# Designing a minibinder against human diphosphoinositol polyphosphate phosphohydrolase 3-alpha

The target was human diphosphoinositol polyphosphate phosphohydrolase 3-alpha.

Target sequence: MKCKPNQTRTYDPEGFKKRAACLCFRSEREDEVLLVSSSRYPDRWIVPGGGMEPEEEPGGAAVREVYEEAGVKGKLGRLLGVFEQNQDPKHRTYVYVLTVTELLEDWEDSVSIGRKREWFKVEDAIKVLQCHKPVHAEYLEKLKLGGSPTNGNSMAPSSPDSDP

Starting binder sequence: GISPENSIEELEAMMEAVEAQQRRVNYLIDVAEERGASPEAIARLYAERYRLYRTAKYIDYLILD

Modelled complex:
Amino acid sequence: MKCKPNQTRTYDPEGFKKRAACLCFRSEREDEVLLVSSSRYPDRWIVPGGGMEPEEEPGGAAVREVYEEAGVKGKLGRLLGVFEQNQDPKHRTYVYVLTVTELLEDWEDSVSIGRKREWFKVEDAIKVLQCHKPVHAEYLEKLKLGGSPTNGNSMAPSSPDSDP
Amino acid sequence: GISPENSIEELEAMMEAVEAQQRRVNYLIDVAEERGASPEAIARLYAERYRLYRTAKYIDYLILD
């Protein structure tokens, strides 16, 4: 047994903490996204996500994190990209698209730490994320570039070096 | 207690302590299962492991949120 269950932190060979997250959409139209409150700053919104556990696949981690943090079950979609933050601590986040099929009541983070969740139109989500979580806003900006024939087959952008 | 008022340095130290306790509980579970400890004793160890997991997640949230 190389790794023990219930350890919470993993790092890639370059020392970046490994994270996964989902853009949790209300429908396949991808026009309303679910955000959760920050645990440190409860009046701020974030995209749900968290640390990958040992030997966990990024897609599995993304699904687990939104279940725990936002009370979401859904259909996992495409990998939108891998986003870097070079702040202390530095981390890389695998961000997936997910279509919500069920919202649980009294989910784990709601019960344990009072975490809130709320639907936002994508344009509004970008606005509320911009001040304190511009990289999370970038996840949604990337969605717009990847969804149209006019933006072609764009490469996933490098994550900007910014908060949280 | 663990709170948003803790510095990042304090939170990292608390996380290291929790991780050491996780390793110990995992060891105790391995021994208990190998030796056929009672279902009740094993259940208590798993409950403690889950409690440590939740604690570690909260610290991690405070460091990264």

All structures and binding outcomes described here were predicted by computer, not measured.

## The two helices and the target's N-terminal region

Candidate 1 carried the binder mutations E19->Q and Y53->Q. E19, on the first helix, had formed a salt bridge with target R9, while Y53, on the second, had rested against target N6 and hydrogen-bonded to target E53 and E68. Computed binding hardly moved, and the starting design remained the parent sequence. Q19 now lay against target T8 and Q53 against target P5, so new contacts may have offset the lost ones.

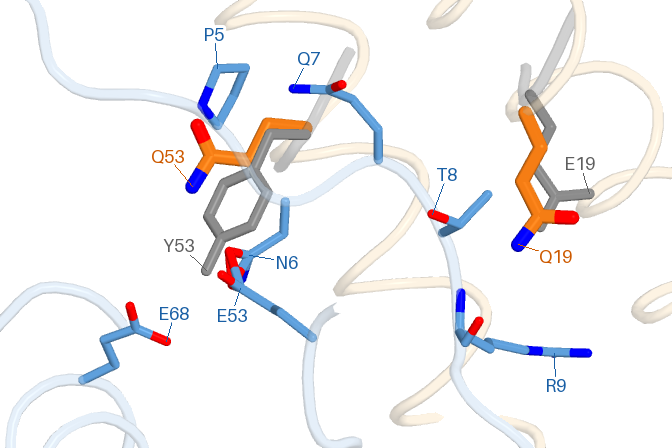
Y53->Q and E19->Q, with old side chains in gray, new ones in orange, and target residues, including P5, T8, R9 and E53, in blue. Here and below, any dashes link polar atoms that lie close in one sampled model; the text goes by what most predictions agree on, which may be fewer bonds.

Candidate 2 combined Y50->E and L64->D on the second helix. Y50 had only grazed target E108, and L64 had lain against target K17, R19 and P89. Computed binding went up, and both mutations entered the parent sequence. E50 made no lasting contact, but D64 formed salt bridges with target K17 and R19. A carboxylate probably suited these basic neighbors better than leucine did, although neither mutation was tested alone.

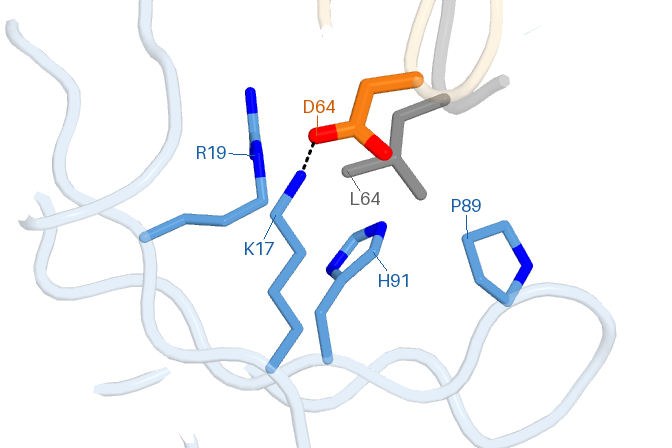
L64->D beside target K17, R19, P89 and H91.

In candidate 3, E12->K and E19->S replaced two first-helix glutamates that had paired with target R9. Computed binding probably went down, and the parent sequence was kept. K12 reached target D88, while S19 only brushed target R9. Taking both acidic partners from that arginine may have cost more than the new salt bridge returned.

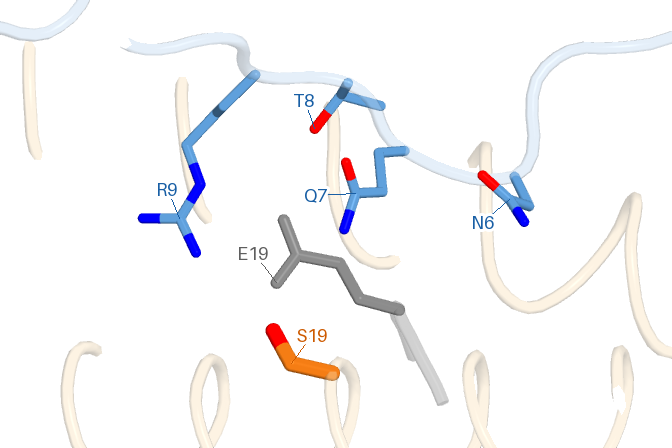
E19->S beside target N6, Q7, T8 and R9.

Candidate 4 carried D30->E and Y53->H. D30 had scarcely reached target K4, whereas Y53 had touched target T8 and hydrogen-bonded to target E53. Predicted affinity stayed about level, and neither mutation was retained. E30 had no steady partner, and H53 hydrogen-bonded to target N6 and Q7. As in candidate 1, this loop seemed to offer alternatives to a smaller polar side chain.

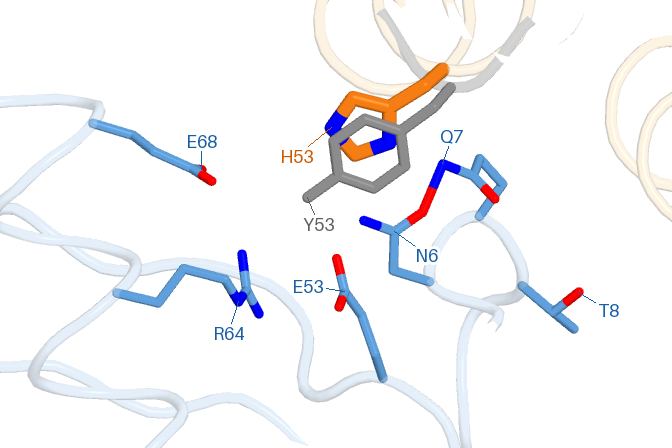
Y53->H among target N6, Q7, T8 and E53.

## The binder's C-terminal end

Candidate 5 introduced L62->Q and D64->R. L62 had leaned on target S39 and R40, and D64 had paired with target K17 and R19. Computed binding went down sharply, and the pair was discarded. Q62 still held target R40. R64 found a salt bridge with target E69 but sat close to target R19 and R115, making charge repulsion a likely cause, though Q62 may have contributed.

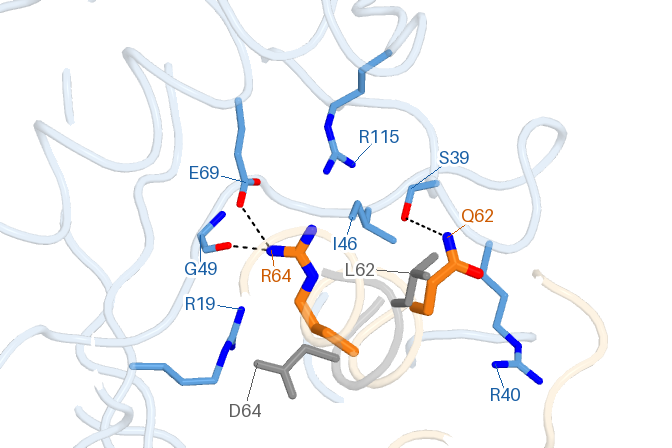
D64->R and L62->Q with target R19, S39, R40, E69 and R115.

Candidate 6 paired M15->E with Y61->P. M15 had rested on target R9, while Y61 had fitted against target E69, D109 and I113 and hydrogen-bonded to that aspartate. The pair was expected to reduce affinity and was dropped. E15 gained a salt bridge with target R9, but P61 kept only a backbone hydrogen bond to target S39. Losing the ring probably mattered, and proline also tends to distort helices.

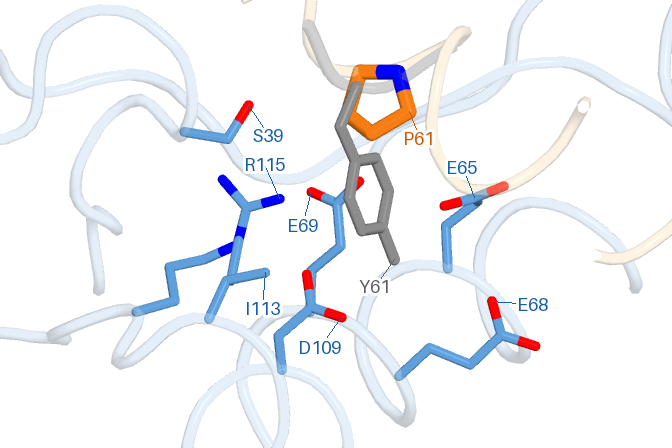
Y61->P near target S39, E69, D109 and I113.

Candidate 7 combined D30->E with D65->Q. D30 had grazed target K4. D65, the binder's terminal residue, had touched target S38 and I46, hydrogen-bonded to target S39 and K133, and formed a salt bridge with target R115. Computed binding was essentially unchanged, so the parent sequence stood. E30 again had no steady partner, while Q65 preserved much of the network and hydrogen-bonded to target R115, suggesting that an amide could stand in for the charge.

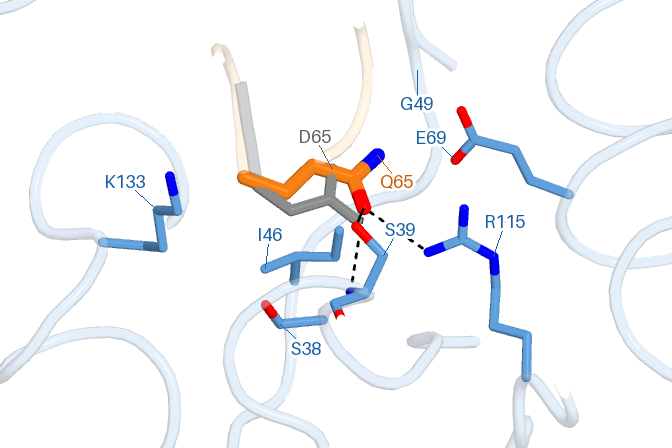
D65->Q among target S38, S39, I46, R115 and K133.

Candidate 8 carried D64->Y and D65->E, replacing the aspartate paired with target K17 and R19 and the one paired with target R115. Expected affinity remained much the same, and neither change was adopted. Y64 traded its salt bridges for packing against target K17, R19, P89 and H91, while E65 kept the bridge to target R115. Both mutations may have been neutral, or their effects may have cancelled.

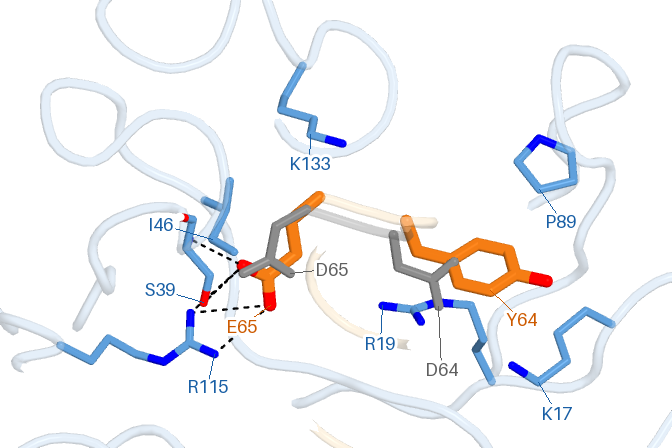
D64->Y and D65->E with target K17, R19, S39, P89 and R115.

## Both binder termini and the contacts around target R9 and R40

Candidate 9 brought together P4->W, M15->D, E19->D and D65->Q. P4, in the binder's opening loop, had touched target R40, M15 and E19 had engaged target R9, and D65 had linked target S39 and R115. Computed binding fell steeply, and all four were rejected. The binder could not be placed reliably, so contacts could not explain the loss. Since Q65 had been tolerated earlier, the other mutations or their combination seemed more likely responsible.

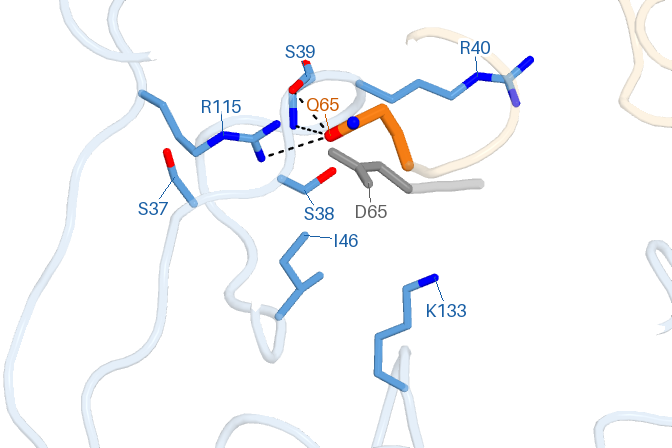
D65->Q with target S38, S39, R40 and R115.

Candidate 10 carried P4->Q and N26->S. P4 had lain against target R40, and N26, on the first helix, had hydrogen-bonded to the backbone of target P5. No appreciable change in affinity was predicted, and the parent sequence stayed. Q4 still touched target R40, and S26 hydrogen-bonded to target N6, apparently an even exchange.

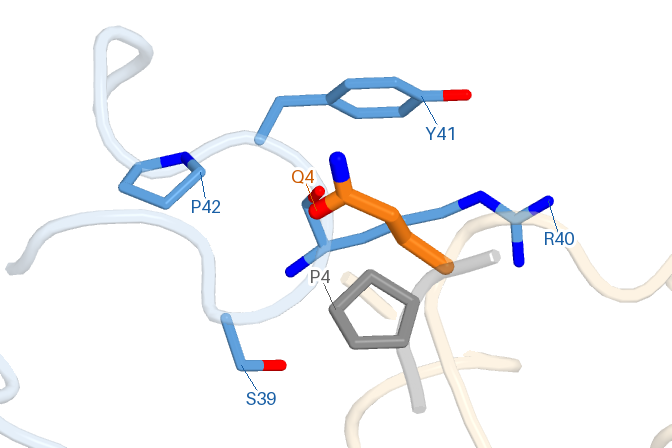
P4->Q beside target S39, R40, Y41 and P42.

Candidate 11 combined P4->W, E12->Q, Y61->R and D65->Q. On the target, P4 had contacted R40, E12 had paired with R9, Y61 had covered E69, D109 and I113, and D65 had paired with R115. Computed binding went down, and the set was discarded. W4 still met target R40 and Q65 target S39, but Q12 lost its partner. R61 formed salt bridges with target E65, E68, E69 and D109, yet left target I113 and approached the positive target R115. Those bridges may have been a poor substitute for aromatic packing, although the cause was not isolated.

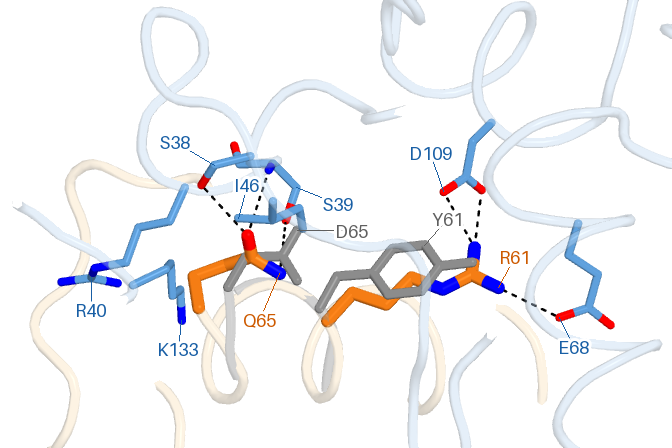
D65->Q and Y61->R with target S38, S39, R40, E68 and D109.

Candidate 12 paired M15->A with D65->E. M15 had leaned on target R9, and D65 had sat among target S38, S39, I46 and R115. The pair was expected to enhance affinity, and both mutations joined the parent sequence. A15 scarcely reached target R9, which now paired with binder D60 instead of binder E19. Binder E65 kept its links to target S39 and R115 despite lying near target E69. Its extra reach may have let the binder settle better, but the smaller residue at position 15 could also have helped.

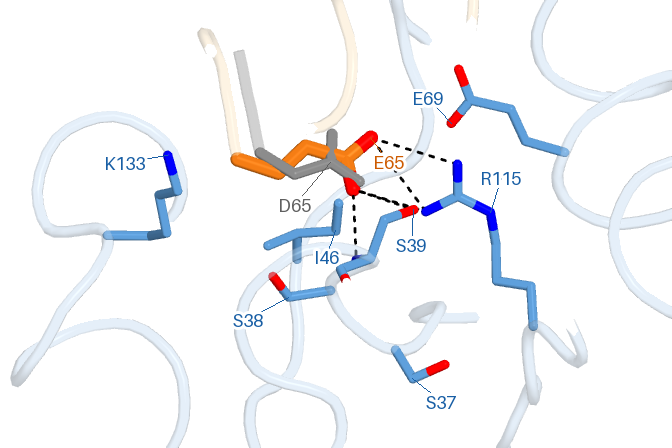
D65->E among target S38, S39, I46, E69 and R115.

## The edges of the helices

Candidate 13 introduced E16->R and D30->K at first-helix positions that then had no steady target contact. Computed binding held level, and the parent sequence was retained. Neither new side chain engaged the target, which probably explained why two charge reversals mattered so little.

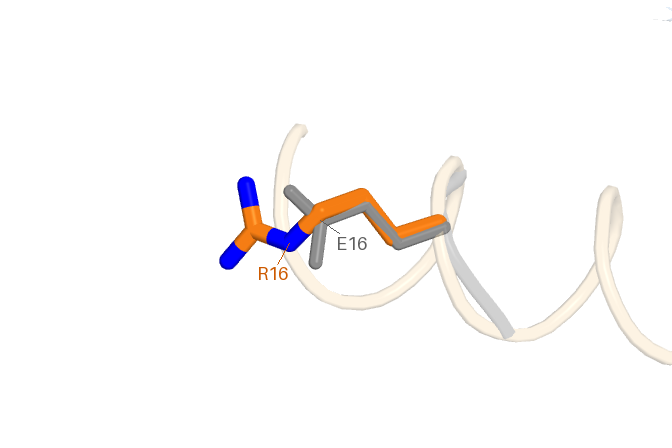
E16->R, with no target residue near enough to be drawn.

Candidate 14 carried I8->L and Q21->A on the first helix, with P39->E and R49->S on the second. I8 had brushed target R40, and the others had no lasting partners. Computed binding went up, and all four passed into the parent sequence. Of the new residues, only S49 steadily touched the target, at P5. Binder Q22 also gained hydrogen bonds to the backbone of target P5 and N6, and binder E19 regained target R9. The small serine may have made room for this loop, though effects of the other mutations on the helices could not be excluded.

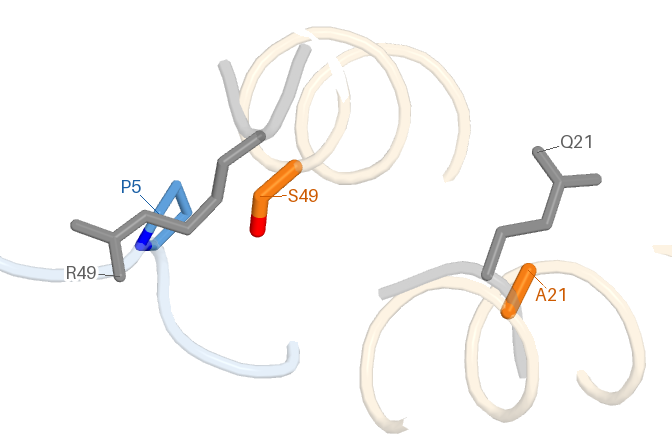
R49->S and Q21->A with target P5.

## The target's charged surface around binder positions 60 to 65

Candidate 15 combined Y61->R and E65->Q. Y61 had rested on target E69, D109 and I113, and binder E65 had paired with target R115. The mutations were expected to reduce affinity and were not kept. R61 again bridged to the target's acidic residues while losing target I113 and nearing target R115, and Q65 exchanged its salt bridge for a hydrogen bond. Every candidate lacking Y61 had fared worse, suggesting a role for the ring, although both arginine variants also carried Q65.

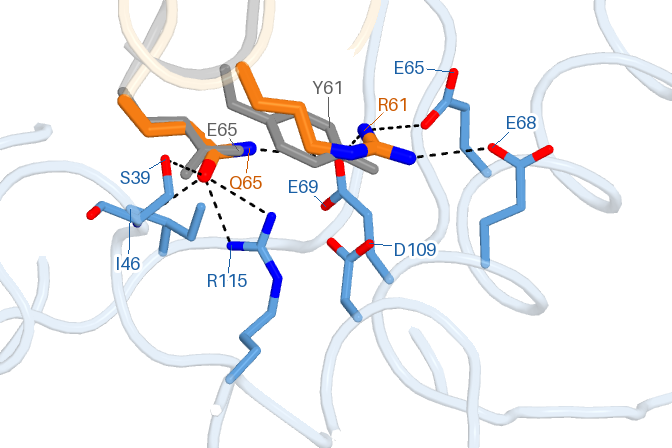
E65->Q and Y61->R with target S39, E65, E68, E69, D109 and R115.

Candidate 16 carried A15->M, S49->Q, D64->Y and E65->D. A15 had grazed target R9, S49 had touched target P5, D64 had engaged target K17, R19 and H91, and binder E65 had paired with target R115. Computed binding went down by a wide margin, leaving the parent sequence in place. M15 returned to target R9 and D65 kept target R115, but Q49 left target P5, Y64 lost the salt bridges, and binder Q22 lost its bonds to the loop. Several earlier gains were probably undone together. This also fitted the possibility that E65 had masked a cost of Y64 in candidate 8.

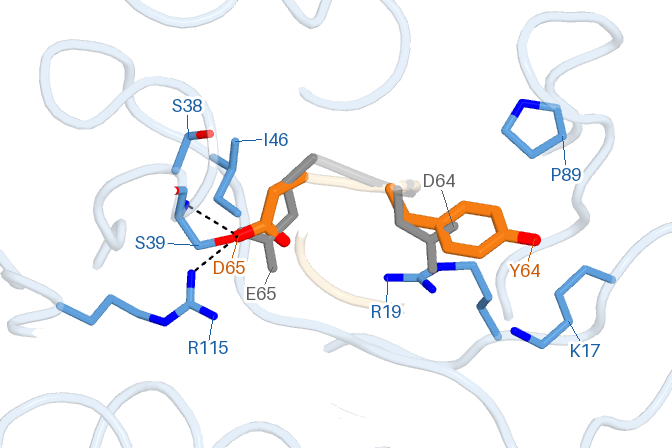
E65->D and D64->Y with target K17, R19, S39, P89 and R115.

Candidate 17 combined P4->D, I29->E, D60->S and E65->S. P4 had touched target R40, I29 target K4, and D60 target T8 and R9, while binder E65 had linked target S39 and R115. The set was expected to reduce affinity greatly and was rejected. No reliable bound arrangement emerged, so the reason remained uncertain, though disturbing several separate contact points at once was a plausible cause.

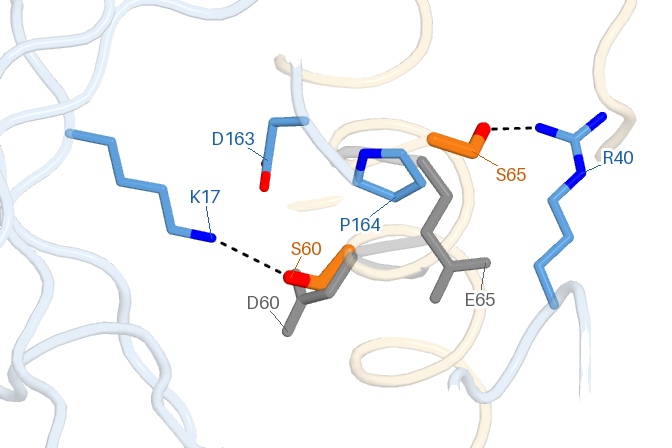
E65->S and D60->S, with the old binder overlaid on the new pose and target K17, R40, D163 and P164 drawn.

## The whole interface

The best design was candidate 14, which differed from the start by I8->L, M15->A, Q21->A, P39->E, R49->S, Y50->E, L64->D and D65->E. Its computed binding was far above that of the starting design, and its interface was predicted with moderate confidence.

Final binder sequence: GISPENSLEELEAMAEAVEAAQRRVNYLIDVAEERGASEEAIARLYAESERLYRTAKYIDYLIDE

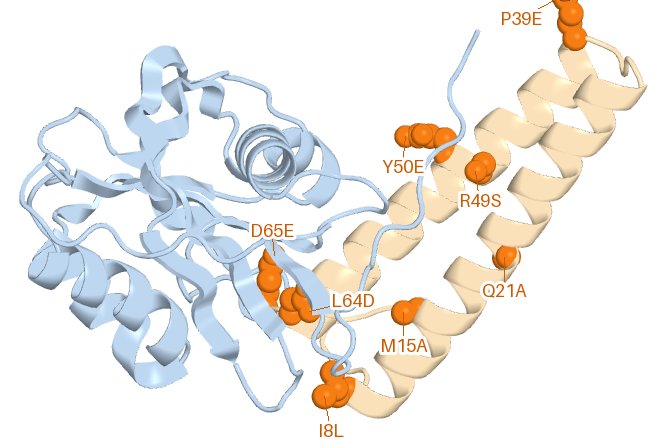
The final complex, with the target in pale blue, the binder in pale orange, and side chains that differ from the start as orange spheres.

Because mutations always came in groups, the preferences of individual positions remained inferences. The predictions favored an acidic C-terminal end on the binder, with aspartate at 64 facing target K17 and R19, and glutamate at 65 reaching target S39 and R115. They also favored keeping tyrosine at 61, where it combined packing against target I113 with a hydrogen bond to target D109.

Elsewhere, the preferred binder met target R9 with glutamates at 12 and 19, and held target R40 with P4 and L62. Along the target's N-terminal loop, it placed a small residue at 49 and hydrogen-bonding side chains at 22, 26 and 53, the latter two tolerating polar alternatives. The predictions argued against arginine at 64, proline or arginine at 61, removing both glutamates beside target R9, and disrupting several of these contact points together.